Researcher: The target is RNA polymerase subunit sigma-24 from the PVC group: MDEYERLVDAYRKGDDTALERLVQSLRRPLYGFIYHMTEGRDDADDIFQETWRRAIRRLSRFRTGNFRAWLFRIAHNLIIDRARRNRLLTRPDEDSPDPLALLPDKRPTPDQEAIHSETARRIAEAVAALPPEQREVFVLRTQLGLSFREIAAIQKTSINTALGRMHYAIQRLRRDLLDLRPDTGQDSES

The starting nanobody is: QVQLVETGGGLVQPGGSLKLSCAASGSIFLFIEVGWYRQAPGKQRELVATMYLFGGTESEDSVKGRFTISRDNAKNTVYLQMNSLKPEDTAVYYCNAHDLLDFNAEYWGQGTQVTVSS

A model of the two together, with the target as the first chain:
């Protein structure tokens, strides 16, 4: 939190290496967020590059507050804009590629590795199936550990709404992934 | 039942290194986060580092640059690599995890002792 603001201040005072450190420290979490929000398509690269281009161009205008939330809000807006264009250009299409084809194609060889790959695949599928606003809360929380106040600022909503979105995301994931728990199954017929 | 087992503690000289392991009985993808805590004698338990479900990590300022959290998904294990150890790092180190599918469920290991002395 303070570290990012210190790097911004150092850059403003002429330390050009501070910008590089800032970009490197946020590169992976930002890309991971964008990737999860853009269905894992090549558009993630474009949005990632545009996010940083806008952030750097406007960095002298960043005054105070949470730089991480400010950066991710730029990405949020680009993701929304891209999704809006895709909806207007895309007819409902029953022959769309299965989202499962976007999962890693590496095949595990041992049984334990196959089980863990199946678990990761199931979780990725369930997250991808969340409504976008719930998926965003979930990904921001689980990628970066952002507070619900920070997430609410990114989504332009109240903290209570962001908390509710997380609650519904978890409820949906629980239903979709129930069989992954070593549940006693006491409520089901045997 | 979720179980977390810490290993890798021991006695080490100042400046030395240790790598702690936290092995989970189930898939680590069933945790929204896994963390390392430590408790020195007479002090409160404190957070050291956190690994999030999708790979994000954080380390507390007191250990940043010296301690690194990582994971091995195939082994269901989260690691804490501790470098440049100091006497003030002496503590019992605990693994902690929060359940992905039960927001209030929290799990703790039994802890592993790390002692840094000359």

Modeller: Every structure and binding verdict here comes from computation, not measurement.

Researcher: Numbering each chain sequentially, do asparagine in place of the binder's Leu30, leucine in place of Phe54 and valine in place of Leu100 strengthen or weaken the complex?

Modeller: They weaken it greatly in the prediction, leaving no reliable pose. In the parent sequence, CDR2's Phe54 lies against the target's His36, Val127, Phe138, Thr142 and Gln143, and CDR3's Leu100 against Ile123 and Phe138. CDR1's Leu30 only grazes the target. Smaller side chains may underfill this largely hydrophobic site, but no single mutation can be blamed.

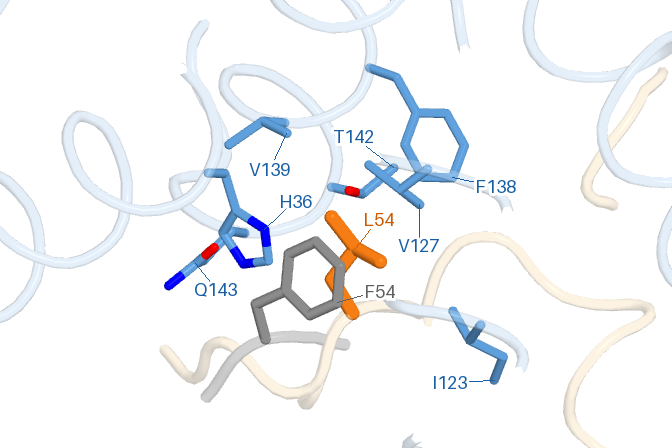
Leucine in place of Phe54 near the target's Phe138, Thr142 and Gln143, with the old side chain gray, the new one orange and target residues blue. The close-ups each come from a single predicted structure, whose polar contacts are dashed; the text goes by what most predictions agree on, which may be fewer bonds.

Researcher: Give me a call on histidine in place of Tyr52 with arginine in place of both Gly55 and Gly56: keep, cut or indifferent?

Modeller: Cut; predicted binding is far worse, with no credible placement. The parent's Tyr52 rests on the target's Thr142, Leu144 and Gly145, while the glycines hardly engage. Glycine allows tight backbone turns, so arginines could distort CDR2.

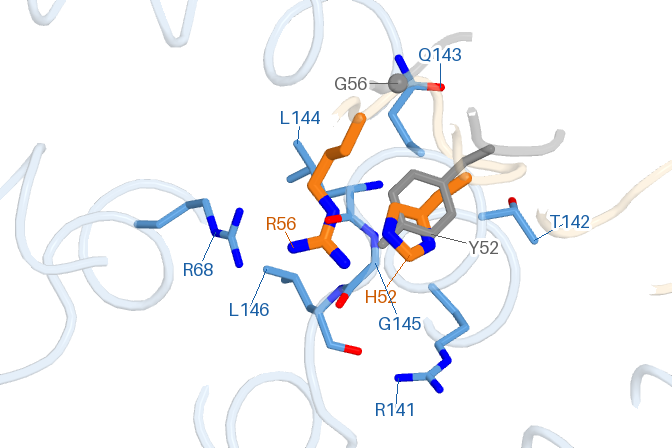
Arginine in place of Gly56 and histidine in place of Tyr52, overlaid on the parent pose near the target's Thr142, Gln143 and Leu144.

Researcher: With isoleucine in place of Leu53, phenylalanine in place of Leu101 and asparagine in place of Tyr107, is the variant going to bind worse?

Modeller: Yes, much worse, by prediction. In the parent, Leu53 meets the target's Phe138 and Thr142, Leu101 meets Leu177 and Arg181, and Tyr107 is peripheral. Both leucine replacements stay hydrophobic, so shape may matter, but without a dependable pose the cause stays open.

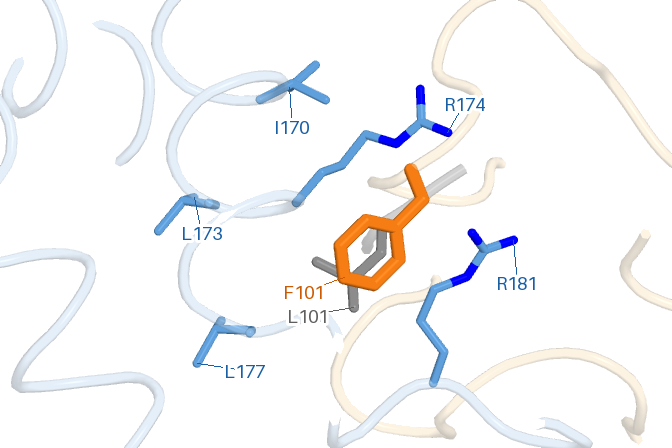
Phenylalanine in place of Leu101 near the target's Arg174, Leu177 and Arg181.

Researcher: Does phenylalanine in place of Tyr52, with arginine in place of Leu53 and lysine in place of Gly56, bind more tightly or more loosely than the parent sequence?

Modeller: Far more loosely, the model says, and it finds no convincing arrangement. Arginine brings a charge where Leu53 covers the target's Phe138. That is a plausible cost, though the accompanying mutations may contribute.

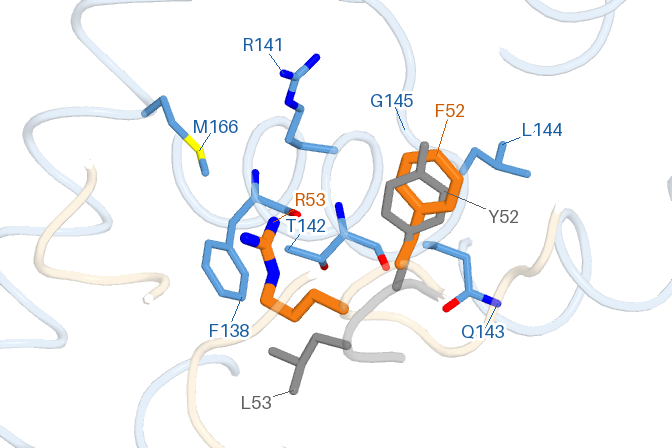
Phenylalanine in place of Tyr52 and arginine in place of Leu53, overlaid on the parent pose near the target's Phe138, Arg141 and Thr142.

Researcher: Do alanine in place of Leu30, leucine in place of Gly55 and isoleucine in place of Leu100 strengthen or weaken the complex?

Modeller: They sharply weaken the predicted complex, and its geometry becomes uncertain. Isoleucine branches closer to the backbone than leucine and may fit the target's Ile123 and Phe138 poorly. Losing a CDR2 glycine or shortening Leu30 could also be responsible.

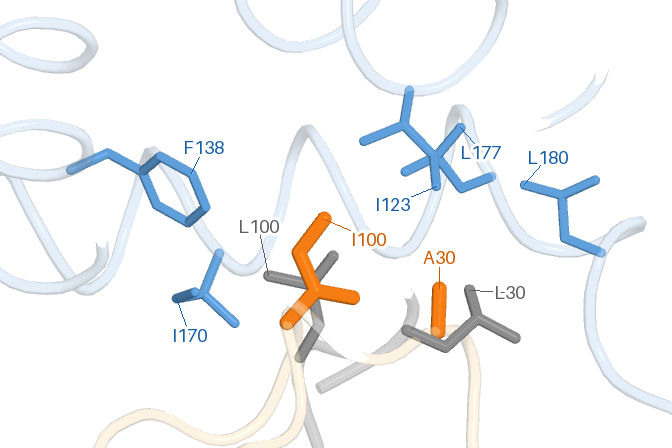
Isoleucine in place of Leu100 and alanine in place of Leu30 near the target's Ile123, Phe138 and Leu180.

Researcher: Keep, cut or indifferent on tryptophan in place of Tyr52, tyrosine in place of Asp99 and valine in place of Leu100?

Modeller: Cut; modelled binding worsens. Trp52 preserves the tyrosine's contacts. Tyr99 trades a salt bridge with the target's Arg181 for packing on Pro182, and the shorter Val100 touches Phe138 but no longer Ile123. Those CDR3 losses are the likelier explanation.

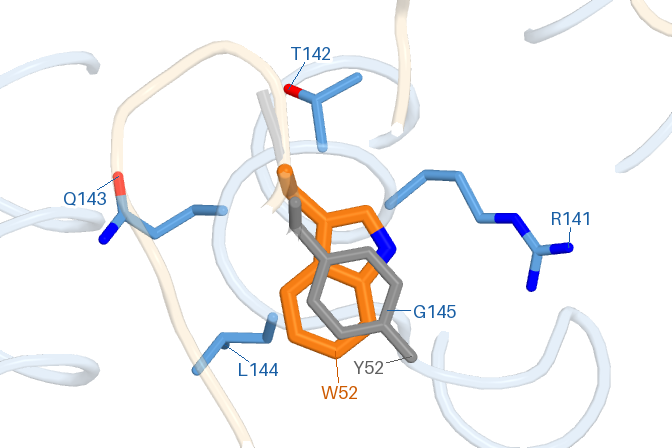
Tryptophan in place of Tyr52 beside the target's Thr142, Leu144 and Gly145.

Researcher: Will methionine in place of Leu30, tryptophan in place of Tyr52 and asparagine in place of Phe54 make binding worse?

Modeller: Yes, far worse in the calculation, with no trustworthy pose. Trp52 keeps its contacts in the previous variant, so suspicion leans toward Asn54, a small polar group replacing a ring against the target's Val127 and Phe138. Met30 cannot be excluded.

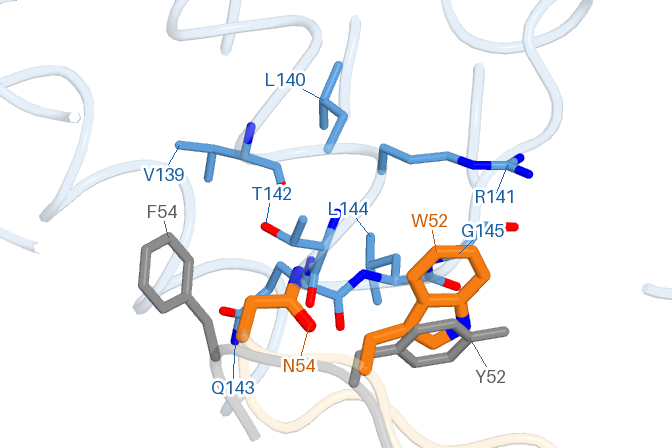
Asparagine in place of Phe54 and tryptophan in place of Tyr52, overlaid on the parent pose near the target's Val139, Thr142 and Gln143.

Researcher: Is binding tighter or looser with leucine in place of Phe29, phenylalanine in place of Tyr52 and leucine in place of Phe54?

Modeller: Tighter, as predicted, and this becomes the parent sequence. In CDR1, Leu29 adds the target's Thr119 to the existing Ala120 contact. Phe52 exchanges Leu144 for Arg141 while staying on Thr142 and Gly145. Leu54 gives up His36 and Val127, gains Val139, and retains Phe138, Gln143 and a backbone hydrogen bond with Thr142. The credit is shared, but Phe52 and Leu54 evidently can work despite appearing in earlier losing combinations.

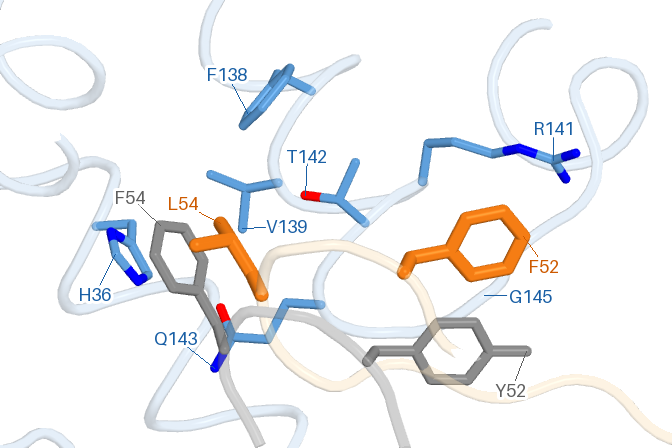
Leucine in place of Phe54 and phenylalanine in place of Tyr52 near the target's Phe138, Val139, Arg141 and Thr142.

Researcher: Does glutamate in place of Leu101 strengthen or weaken the complex?

Modeller: It weakens the modelled complex. The backbone hydrogen bond to the target's Arg174 survives, but packing on Arg174, Leu177 and Arg181 disappears, and the binder's Leu29 loses Ala120. No salt bridge forms despite the nearby arginines, suggesting that this spot rewards nonpolar bulk over opposite charge.

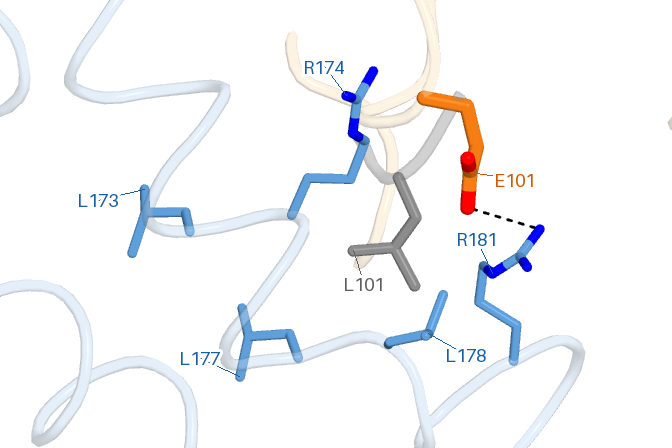
Glutamate in place of Leu101 near the target's Arg174, Leu177 and Arg181.

Researcher: What is your call on glutamine in place of Leu54?

Modeller: Cut; computed binding worsens. Gln54 keeps the backbone bond with the target's Thr142 and adds another hydrogen bond to it, but lets go of Phe138 and Val139. The polar gain apparently does not repay the lost hydrophobic packing.

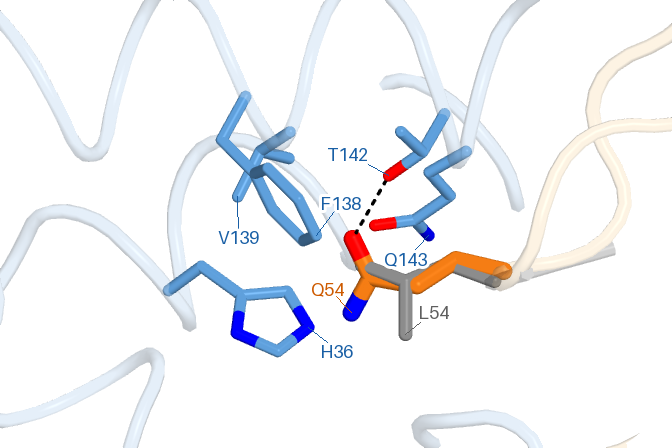
Glutamine in place of Leu54 near the target's Phe138, Val139 and Thr142.

Researcher: Is a variant with isoleucine in place of both Leu29 and Leu54, and phenylalanine in place of Tyr107, going to bind worse?

Modeller: Yes, it is expected to bind much worse, and no clear pose emerges. Tyr107 only brushes the target's Arg181, whereas Leu29 sits on Thr119 and Ala120, and Leu54 on Phe138 and Val139. Isoleucine's branching may spoil either fit, though nothing isolates that.

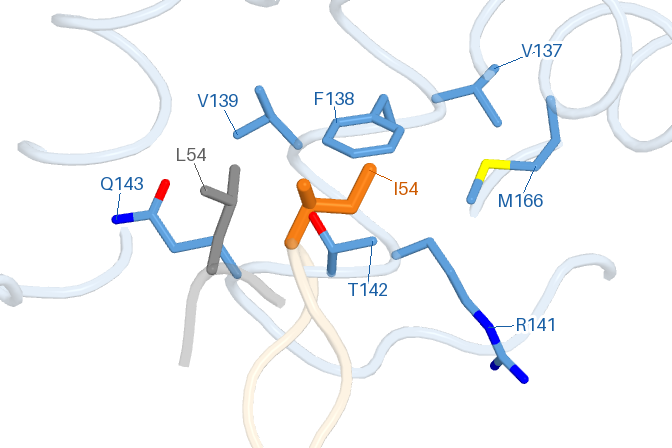
Isoleucine in place of Leu54, overlaid on the parent pose near the target's Phe138, Val139 and Thr142.

Researcher: Does proline in place of Phe103 bind more tightly or more loosely?

Modeller: More tightly in the prediction, so it joins the parent sequence. Phe103 lies against the target's His167, Ile170, Gln171 and Arg174; proline keeps only Arg174. The backbone hydrogen bond to Arg174 shifts from the binder's Leu101 to Leu100, and its Leu30 gains the target's Thr119. Proline's own contacts don't explain the improvement, but its ring may hold CDR3 in a more suitable shape.

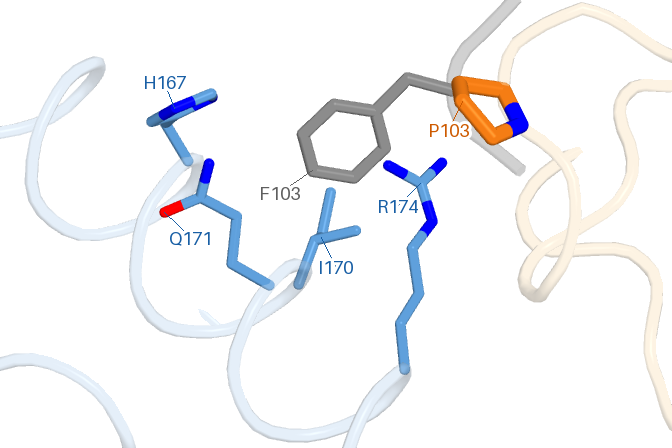
Proline in place of Phe103 near the target's His167, Ile170, Gln171 and Arg174.

Researcher: Do aspartate in place of Ser27, serine in place of Glu58 and tryptophan in place of Leu101 strengthen or weaken the complex?

Modeller: They strengthen the predicted complex, and all are carried forward. Trp101 keeps leucine's contacts with the target's Arg174, Leu177, Leu180 and Arg181 and extends to Leu178 and Pro182. Asp27 hydrogen-bonds to Thr119, where serine has no lasting contact. Ser58 forfeits a salt bridge with Arg141. The broad tryptophan ring plausibly suits this stretch of leucines and long arginine side chains, but its share cannot be separated.

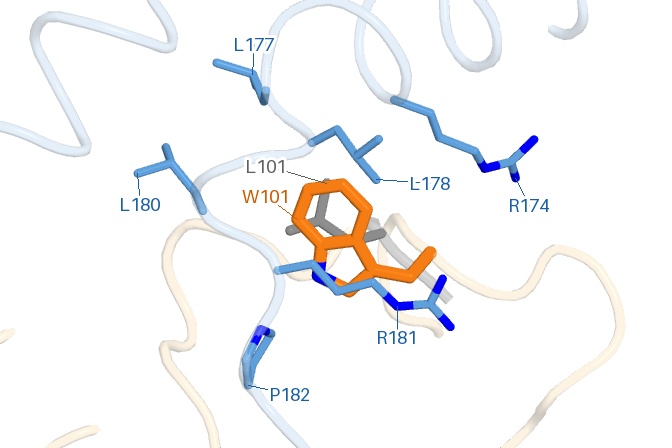
Tryptophan in place of Leu101 near the target's Arg174, Leu177, Leu178 and Pro182.

Researcher: Keep, cut or indifferent on methionine in place of Phe52, histidine in place of Leu53 and glycine in place of Pro103?

Modeller: Cut; predicted binding falls steeply. Met52 loses the target's Gly145, and Gly103 scarcely reaches Arg174. His53 still meets Ile123 and Phe138 and adds Thr142. These modest shifts don't account for so large a drop; polarity at 53 or a floppier CDR3 might.

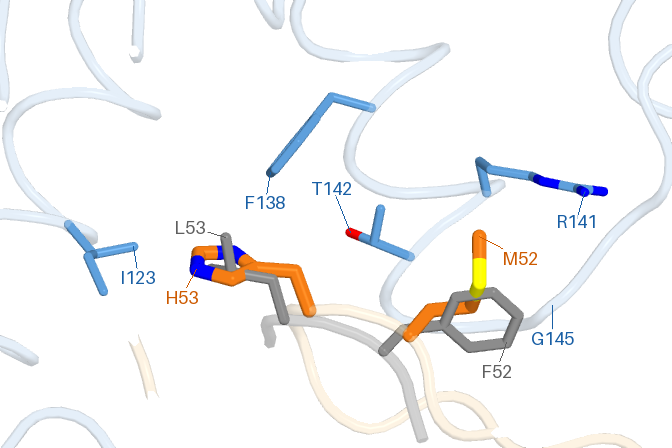
Histidine in place of Leu53 and methionine in place of Phe52 near the target's Ile123, Phe138, Thr142 and Gly145.

Researcher: Will phenylalanine in place of Leu53, tyrosine in place of Gly56 and valine in place of Ser58 make binding worse?

Modeller: Yes, worse in the model. Phe53 adds the target's Thr142, and Tyr56 keeps glycine's backbone bond to Thr142 while spreading over Gln143, Leu144 and Gly145. Val58 makes no stable contact. Meanwhile the binder's Phe52 loses Arg141 and Gly145, so the new rings may crowd it out.

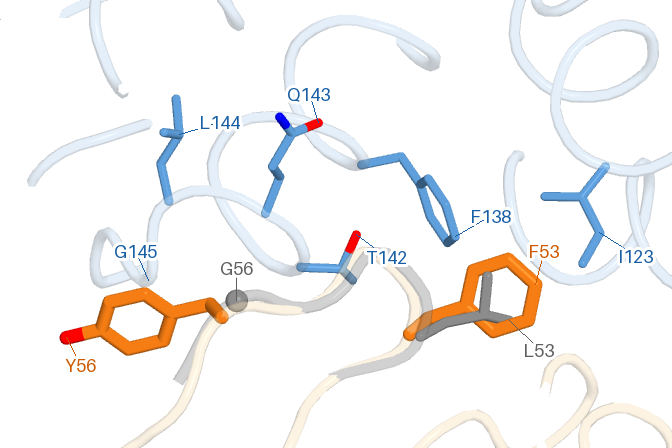
Tyrosine in place of Gly56 and phenylalanine in place of Leu53 near the target's Phe138, Gln143, Leu144 and Gly145.

Researcher: Is binding tighter or looser with isoleucine in place of Leu30, serine in place of Gly55 and aspartate in place of Leu100?

Modeller: Much looser by prediction, without a settled pose. In this parent, Leu30 rests on the target's Thr119 and Ile123, Gly55 bonds to Thr142 backbone to backbone, and Leu100 lies against Leu173, Arg174 and Leu177. A charge among those leucines is probably costly, though any of the mutations could matter.

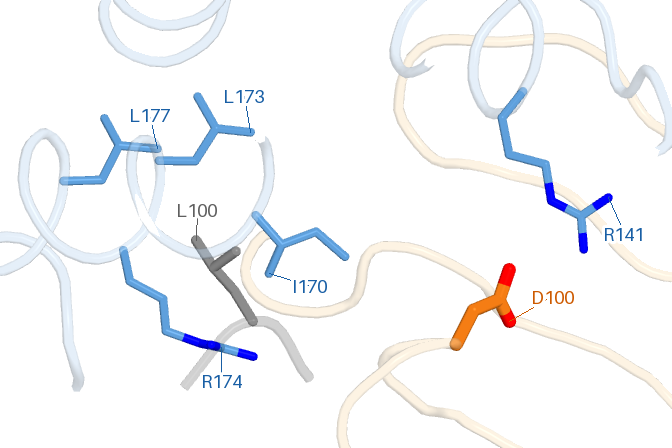
Aspartate in place of Leu100, overlaid on the parent pose near the target's Leu173, Arg174 and Leu177.

Researcher: Which design comes out best overall?

Modeller: The one carrying Asp27, Leu29, Phe52, Leu54, Ser58, Trp101 and Pro103, with a confidently modelled interface and far better predicted binding than the start: QVQLVETGGGLVQPGGSLKLSCAASGDILLFIEVGWYRQAPGKQRELVATMFLLGGTSSEDSVKGRFTISRDNAKNTVYLQMNSLKPEDTAVYYCNAHDLWDPNAEYWGQGTQVTVSS

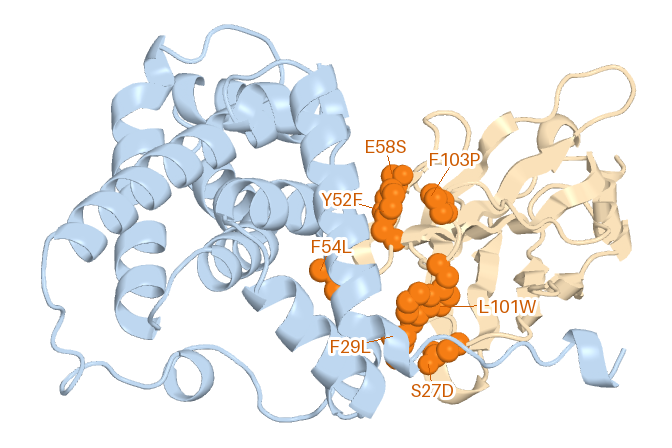
The whole final complex, with the target pale blue, the binder pale orange and side chains that differ from the start as orange spheres.

Researcher: What does this target want from a binder?

Modeller: The predictions favor well-fitted hydrophobic side chains from all the CDRs. In CDR1, Leu29 and Leu30 cover the target's Thr119, Ala120 and Ile123, with Asp27 hydrogen-bonding alongside. In CDR2, Phe52 rests on the target's Arg141, Thr142 and Gly145, Leu53 and Leu54 cover Phe138, and the backbone of Leu54, Gly55 and Gly56 bonds to Thr142. In CDR3, Leu100 and a large nonpolar side chain at 101 cover the target's stretch from Leu173 to Pro182, supported by proline at 103.

The clearest things to avoid are glutamine at 54 and glutamate at 101, each of which lowers predicted binding alone. Variants that replace Leu30, Leu53, Leu100 or either of those glycines also fare poorly, even with isoleucine for leucine, but that evidence comes only from combined mutations.